Biochemist: The target is a cupin type-2 domain-containing protein from Chloroflexota, possibly just one domain of it, and the design is an 87-residue minibinder.

The target sequence is: METMVYPGWRELVTFSTEGPQPQGLLDAEGLKVVVAGLLPGQSIPPHPESLGIFHILEGKGWMTVAGERLAIEAGATVIVPGGVARGLEAQTQLAFMATRVAA

The starting binder is: SREERRKRAEELFTKLAVLADKLAKGQPLSKEEEKEFEEYAREFAKYGTVKQVRQWFETSEEQAEIVVKAVRKAFEEQGIEDEDEAQ

Computed backbone of the complex, before any changes:
């Protein structure tokens, strides 16, 4: 895995009326990093994955974590344990980085 | 309505994703869980698309493809076309 400098997230994130369009930055053994965007009113339904670290880059909305709806906004960091269902709902245009860490 | 259909697809996706997570971890489903997985896929095919499944899994292509396989089978068996993959 080589050291990389990626363009700013605004150049990488895609907002689409068809739903989130995740852009992969890293796909290595046990580690994946994506950036993605949601238009107002779009959502990602709750679902389990491995341990997730979410950095909210722009906007406001909610994450549902283990059934609990938590307000989020730009600057927030959310850490979701592996196997715990998580989802997102955009109130405004919402951009985030998600990192997955396999056990 | 379109919104109601989307909400139905979202609910079924969550149920499919829970079972797909077990499969991705190499855990077998019980007979009851296998029947539920197939039924959720059949119902999902009435409201959702393969594209939505892939878009909603943020970081896991393996889990996405497990669900996609089940949903595609359900489309074929019911004679329903996937709006995003119709030819």
């Amino acid at each position: 895995m080589e050291t990389m400098v990626y363009p700013g997230w605004r150049e990488l994130v895609t907002f689409s009326t068809e739903g989130p369009q995740p852009q992969g930055l890293l796909d290595a053994e046990g580690l994946k990093v994506v950036v993605a965007g949601l238009l107002p009113g779009q959502s990602i339904p709750p679902h389990p994955e491995s341990l997730g670290i979410f950095h909210i880059l722009e906007g406001k909305g909610w994450m549902t974590v283990a059934g609990e709806r938590l307000a989020i906004e730009a600057g927030a960091t959310v850490i979701v344990p592996g196997g715990v269902a998580r989802g997102l709902e955009a109130q405004t245009q919402l951009a985030f980085m998600a990192t997955r860490v396999a056990a | 309505s379109r919104e109601e259909r989307r909400k139905r697809a979202e609910e079924l996706f969550t149920k499919l994703a829970v079972l797909a997570d077990k499969l991705a971890k190499g855990q077998p489903l019980s007979k009851e869980e296998e029947k539920e997985f197939e039924e959720y896929a059949r119902e999902f095919a009435k409201y959702g698309t393969v594209k939505q499944v892939r878009q909603w899994f943020e970081t896991s292509e393996e889990q996405a493809e497990i669900v996609v396989k089940a949903v595609r089978k359900a489309f074929e068996e019911q004679g329903i076309e996937d709006e995003d993959e119709a030819q």

Where do they meet?

Structural biologist: On a proline-rich patch of target loops and strands, including Glu18 to Pro22, Ser43 to Glu49, Lys32, Val34 and Arg100. The binder presents mainly helix 1, helix 3 and the loop leading into helix 4. All structures and outcomes here are computed, with no experiment behind them.

Biochemist: What does changing the binder's Thr14 to Ser do to affinity?

Structural biologist: Nothing meaningful; predicted affinity holds steady. This helix 1 residue hydrogen-bonds to the backbone of target Pro46 and rests against that proline. Serine loses the packing but keeps the bond, so threonine's methyl seems dispensable. The starting design remains our reference, the best so far.

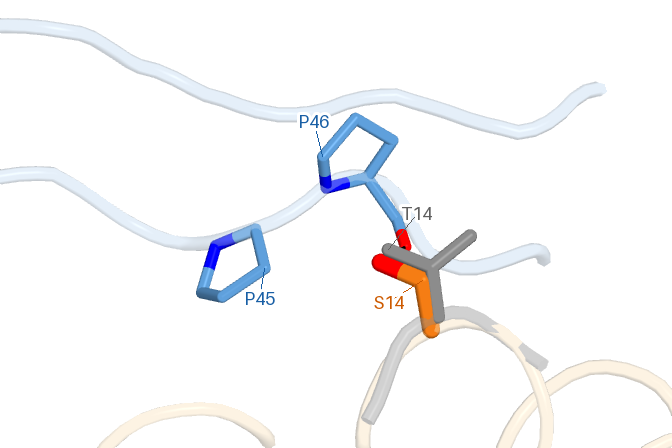
Thr14 to Ser beside target Pro45 and Pro46, with the old side chain gray, the new one orange and target residues blue. Here and below, any dashes link polar atoms that lie close in one sampled model; the text counts only contacts that most of the models share.

Biochemist: Say we combine Arg6 to Lys with Gln55 to Met. Gain, loss or no real change?

Structural biologist: No real change is predicted, so neither is kept. Position 6, in helix 1, only grazes the target either way. In helix 3, methionine extends glutamine's contact with target Pro20 to Glu18 and Gly19, without evident benefit.

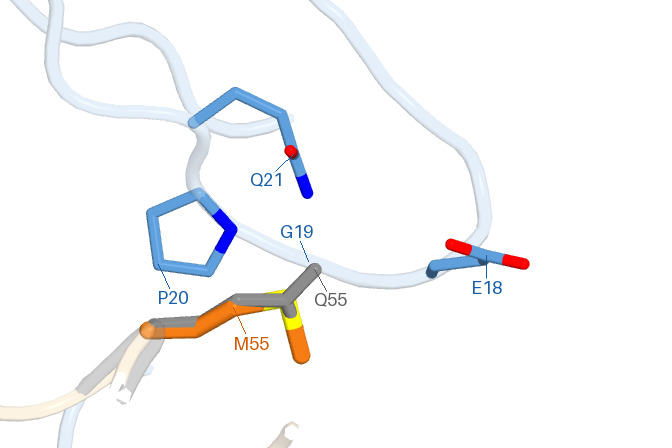
Gln55 to Met near target Glu18, Gly19, Pro20 and Gln21.

Biochemist: Does Glu10 to Gly compromise binding?

Structural biologist: No, its predicted binding matches the reference, which stays. In helix 1, Glu10 hydrogen-bonds to target Ser43 and lies against Pro45. Glycine gives up the bond and most of the packing, while binder Gln63 gains a hydrogen bond to the target's Pro48 backbone. Glutamate appears optional here.

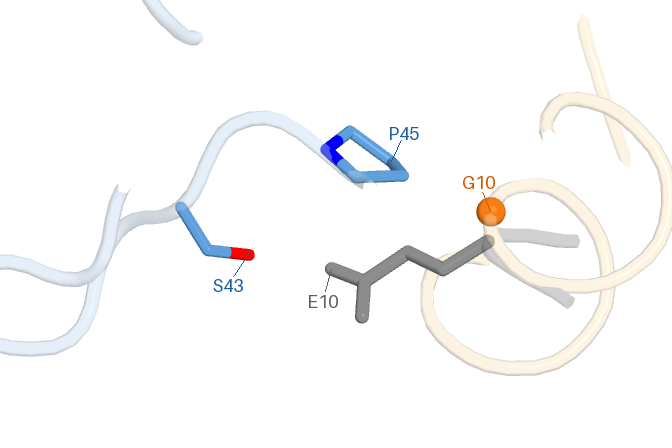
Glu10 to Gly beside target Ser43 and Pro45.

Biochemist: Is Asp21 to Thr with Gln63 to Trp a gain or a loss, in your view?

Structural biologist: A loss, by the prediction. Threonine in helix 1 keeps aspartate's contact with target Pro48. Tryptophan in helix 4 presses against target Pro48 and Glu49, which glutamine only brushes. Those contacts don't explain the decline, and neither replacement can be singled out.

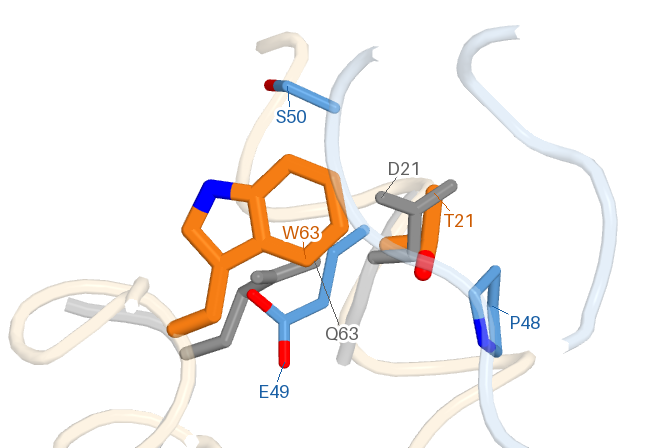
Asp21 to Thr and Gln63 to Trp near target Pro48, Glu49 and Ser50.

Biochemist: Does the mutant with Arg6 to Phe and Glu10 to Ile show enhanced affinity?

Structural biologist: No, predicted affinity is greatly diminished. Two charged helix 1 residues become hydrophobic, and isoleucine cannot make glutamate's hydrogen bond to target Ser43. The mutant can't be placed reliably on the target, so its contacts are unknown.

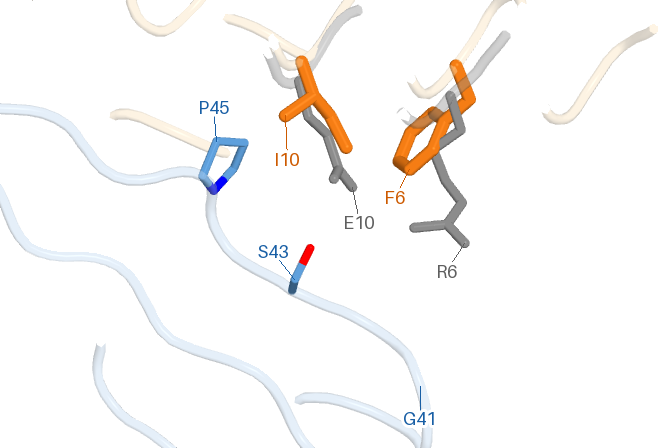
Arg6 to Phe and Glu10 to Ile with target Gly41, Ser43 and Pro45.

Biochemist: What does Glu10 to Leu do on its own?

Structural biologist: It lowers predicted affinity sharply. Leucine still meets target Pro45 but loses the Ser43 bond, while binder Gln63 bonds to the target's Pro48 backbone. Glycine makes the same exchange of bonds harmlessly, so I infer that the trouble is nonpolar bulk beside a polar serine.

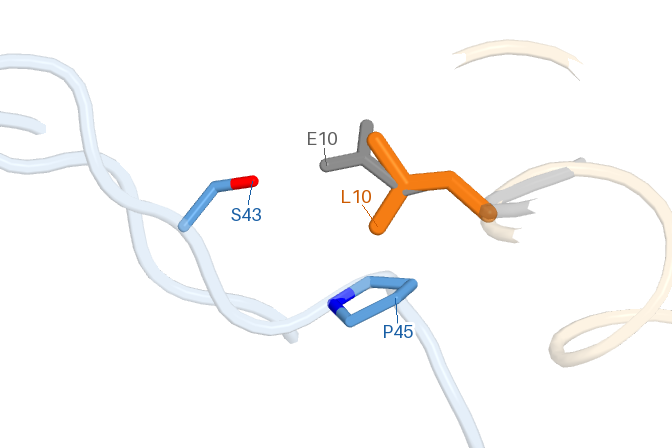
Glu10 to Leu beside target Ser43 and Pro45.

Biochemist: Suppose we introduce Phe13 to Asp and Glu58 to Arg. Gain, loss or neither?

Structural biologist: A large predicted loss, with no trustworthy bound arrangement. Aspartate removes the helix 1 ring that lies against target Pro45 and His47. Arginine reverses the charge of a loop residue that forms a salt bridge with target Arg86. Either could hurt, and this mutant doesn't separate them.

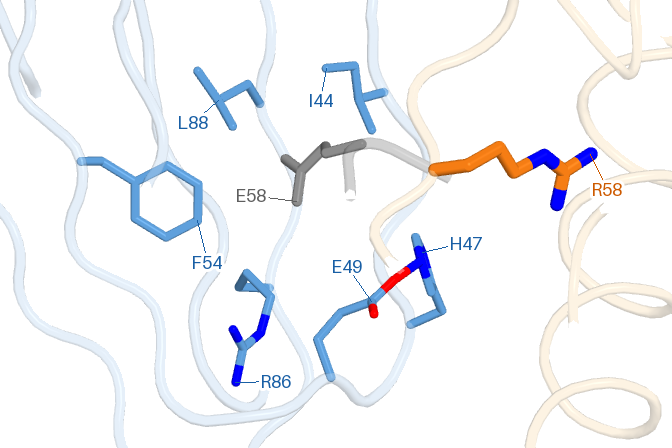
Glu58 to Arg among target Ile44, His47, Glu49 and Arg86.

Biochemist: Does Trp56 to Tyr compromise binding relative to the reference?

Structural biologist: Yes, modelled binding is weaker. From helix 3, tryptophan spans target Pro20, Ile44 and Pro45 and hydrogen-bonds to the Ser43 backbone. Tyrosine loses Pro20 and that bond, although its backbone gains one to target His47. The larger indole probably bridges the two target segments better.

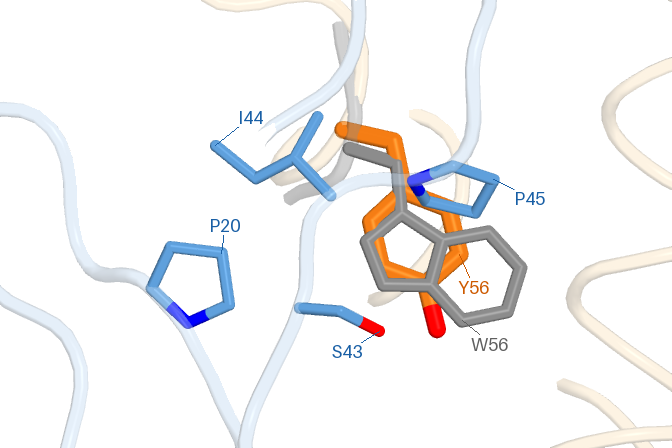
Trp56 to Tyr with target Pro20, Ser43, Ile44 and Pro45.

Biochemist: Would you call Glu58 to Val a gain or a loss?

Structural biologist: A predicted gain, and it becomes the reference. Glutamate touches target Ile44, pairs with Arg86 and bonds through its backbone to Glu49, but also brings its negative charge close to Glu49. Valine trades all that for packing against target Pro20 and Pro22. Nonpolar contact and less repulsion plausibly outweigh the lost salt bridge.

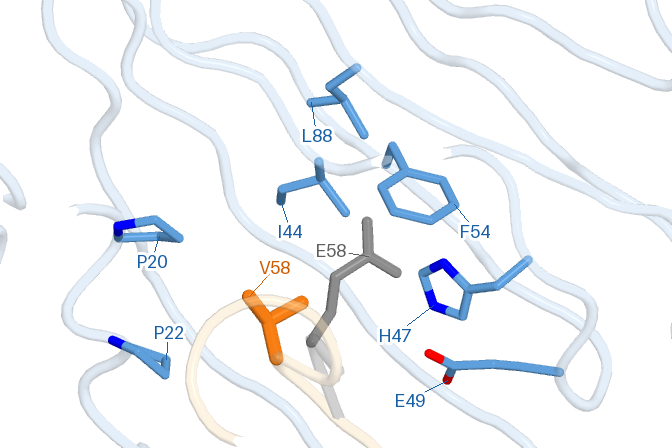
Glu58 to Val among target Pro20, Pro22, Ile44 and Glu49.

Biochemist: Does Phe57 to Glu enhance affinity over this new reference?

Structural biologist: No, computed affinity falls steeply. This loop phenylalanine rests against target His47. Glutamate loses that contact and puts a like charge near target Glu49. Binder Trp56 also loses its bond to the target's Ser43 backbone, suggesting that Phe57 helps position its neighbour.

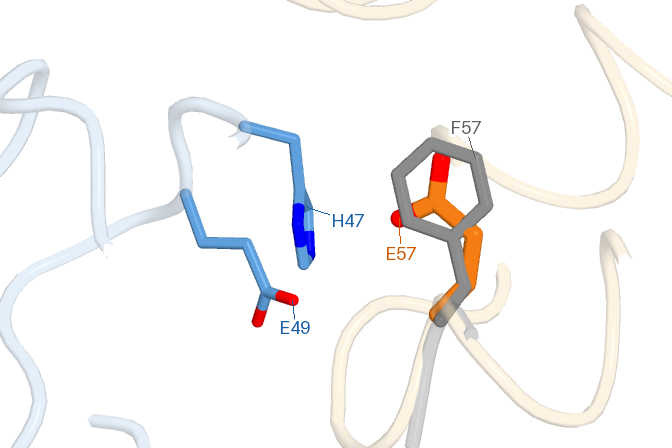
Phe57 to Glu beside target His47 and Glu49.

Biochemist: What do Glu10 to Gln and Phe57 to His together do to affinity?

Structural biologist: They lower it, in the prediction. Glutamine preserves the contacts with target Ser43 and Pro45, whereas histidine only skims target His47 and Glu49, and binder Trp56 again loses its hydrogen bond. The contacts point toward position 57, though the pair alone can't establish that.

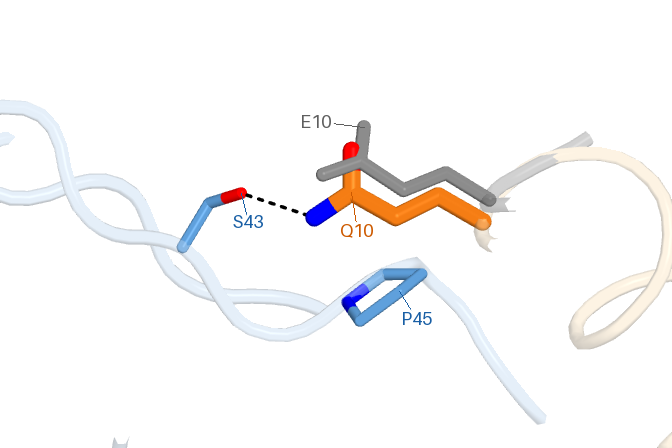
Glu10 to Gln beside target Ser43 and Pro45.

Biochemist: Say we put in Glu10 to Phe and Phe13 to Ile. Gain, loss or no change?

Structural biologist: A heavy predicted loss, with no dependable placement to inspect. The mutant puts nonpolar bulk at the position facing target Ser43 and removes the ring that meets target Pro45 and His47. Both may contribute.

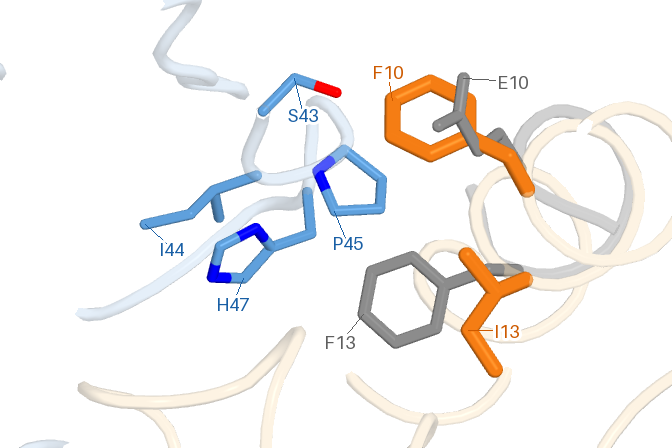
Glu10 to Phe and Phe13 to Ile with target Ser43, Ile44, Pro45 and His47.

Biochemist: Does Phe13 to Leu alone compromise binding?

Structural biologist: Yes, severely, according to the prediction, and the binder's position becomes uncertain. Leucine is hydrophobic too, so that property seems insufficient. Flat aromatic faces sit well against proline and histidine rings, and I suspect target Pro45 and His47 favor phenylalanine's particular shape.

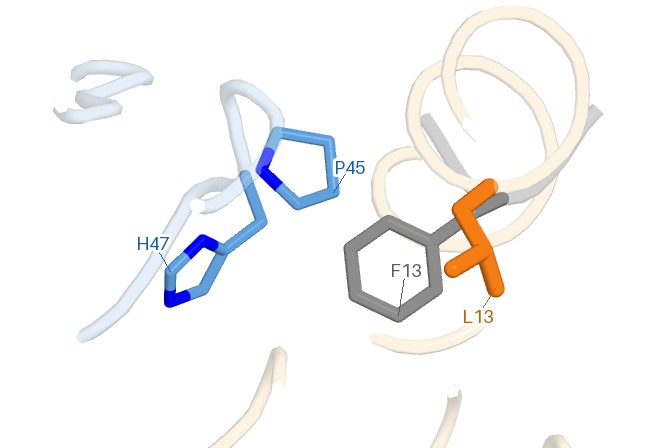
Phe13 to Leu with target Pro45 and His47.

Biochemist: How do you judge Thr14 to Ser with Asp21 to Tyr, gain or loss?

Structural biologist: A computed gain, and both enter the reference. Serine keeps the bond to the target's Pro46 backbone. Where aspartate meets only target Pro48, tyrosine also reaches Glu49 and Gly83 and hydrogen-bonds to the Gly83 backbone. Binder Gln63 settles against target Glu49 too. Since Ser14 alone is neutral in the starting design, tyrosine's reach is the likelier cause.

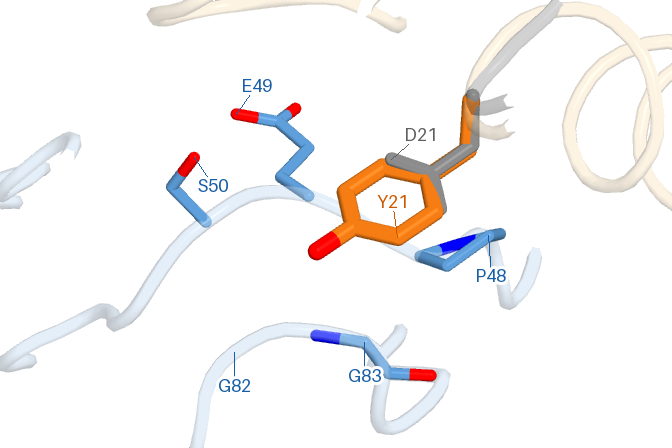
Asp21 to Tyr near target Pro48, Glu49, Gly82 and Gly83.

Biochemist: Does Glu10 to Gln by itself show enhanced affinity?

Structural biologist: No, predicted affinity is comparable, and Glu10 stays. Glutamine makes the same hydrogen bond to target Ser43 and the same contact with Pro45, so the charge appears unnecessary. This also strengthens the case against binder His57 in the earlier pair.

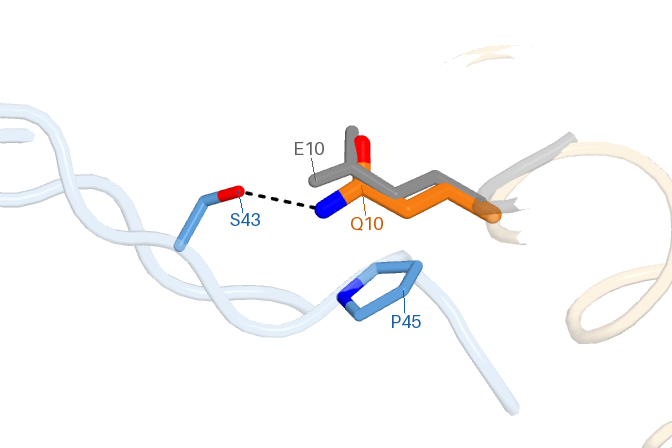
Glu10 to Gln facing target Ser43 and Pro45.

Biochemist: What does Arg6 to Asn do to affinity?

Structural biologist: Nothing appreciable is predicted. Neither side chain keeps a consistent contact with the target, which fits a position at the fringe of the interface. The reference retains arginine.

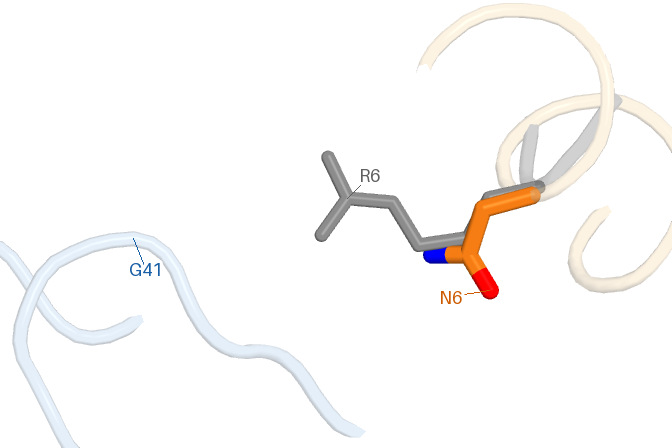
Arg6 to Asn with target Gly41.

Biochemist: Suppose we engineer in Gln55 to Asn and Gln63 to Leu. Gain, loss or no real change?

Structural biologist: A predicted gain, and both are carried forward. Gln55 lies against target Gly19 and Pro20; the shorter asparagine keeps Pro20 and hydrogen-bonds to its backbone. Leu63 stays against target Glu49 but gives up glutamine's bond to the Pro48 backbone. The better-placed amide at 55 may help, but neither replacement appears alone, so the credit is unresolved.

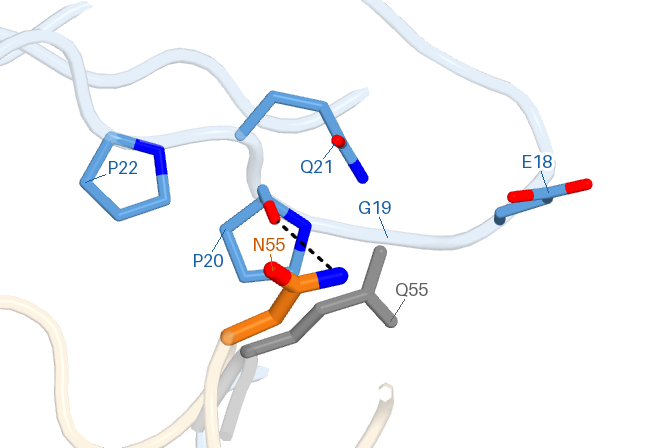
Gln55 to Asn along the target loop from Glu18 to Pro22.

Biochemist: Do Thr59 to Met and Ser60 to Pro compromise binding?

Structural biologist: Yes, predicted binding is far weaker. In the binder's loop, Thr59 nestles against target Lys32, Val34, Ala98 and Arg100, with its backbone bonded to Arg100. Methionine retains only the Val34 and Arg100 packing. Proline leans on target Glu49, which serine hardly reaches. Binder Asn55 and Phe57 pick up target Pro22 and Glu49 respectively, but binder Trp56 loses its hydrogen bond. The longer side chain, proline's rigidity or both may distort the loop.

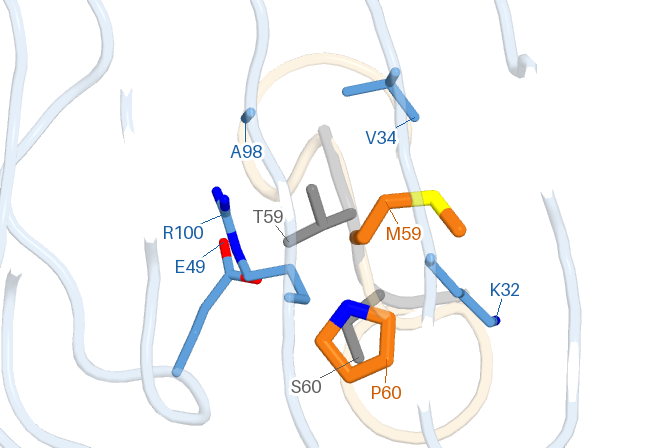
Thr59 to Met and Ser60 to Pro among target Lys32, Val34, Glu49, Ala98 and Arg100.

Biochemist: Is Phe13 to Tyr with Lys51 to Val a gain or a loss, as you see it?

Structural biologist: Seemingly a large loss, and the prediction finds no convincing way to seat it. Tyrosine adds a hydroxyl to the ring facing target Pro45 and His47, while valine cannot form the salt bridge from helix 3 to target Glu18. I can't apportion the loss, and neither is kept.

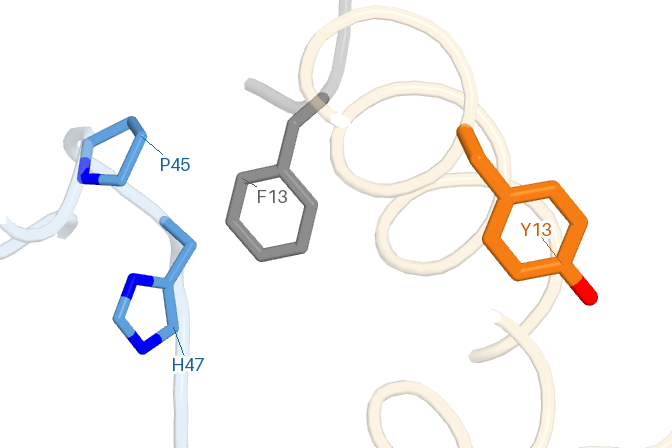
Phe13 to Tyr near target Pro45 and His47, with the mutant laid onto the earlier design's pose.

Biochemist: Which design comes out best overall?

Structural biologist: The one carrying Thr14 to Ser, Asp21 to Tyr, Gln55 to Asn, Glu58 to Val and Gln63 to Leu. It is predicted to bind far better than the start, with a confidently modelled interface.

Its sequence is: SREERRKRAEELFSKLAVLAYKLAKGQPLSKEEEKEFEEYAREFAKYGTVKQVRNWFVTSEELAEIVVKAVRKAFEEQGIEDEDEAQ

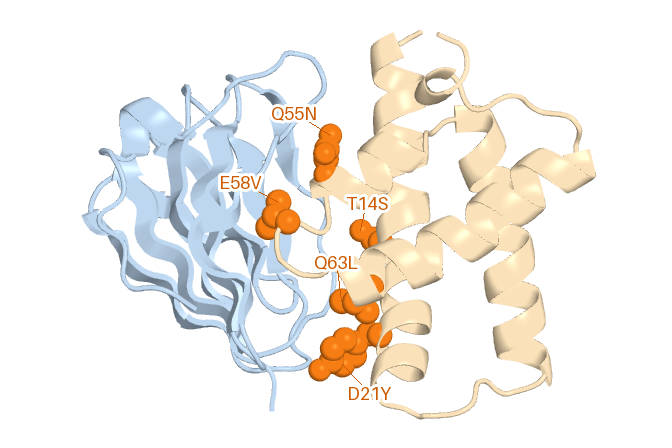
The whole final complex, with the target pale blue, the binder pale orange and side chains that differ from the start as orange spheres.

Biochemist: So what does this target want from a binder?

Structural biologist: The predictions favor aromatic rings against its prolines and histidine: binder Phe13 on target Pro45 and His47, binder Phe57 on target His47, and binder Trp56 bridging target Pro20 and Pro45. At binder position 58, they prefer a small nonpolar valine against target Pro20 and Pro22, even at the cost of a salt bridge.

Around that core, the favored design hydrogen-bonds to the target's backbone: serine or threonine at 14 to target Pro46, tyrosine at 21 to target Gly83, and asparagine at 55 to target Pro20, that last supported only together with binder Leu63. Position 10 accepts glutamate, glutamine or glycine, and position 6 tolerates lysine or asparagine.

The predictions argue against nonpolar bulk at 10, replacing the rings at 13, 56 or 57, and acidic side chains at 57 or 58 near target Glu49. They also favor leaving binder Lys51, Thr59 and Ser60 alone, though that evidence comes only from paired replacements.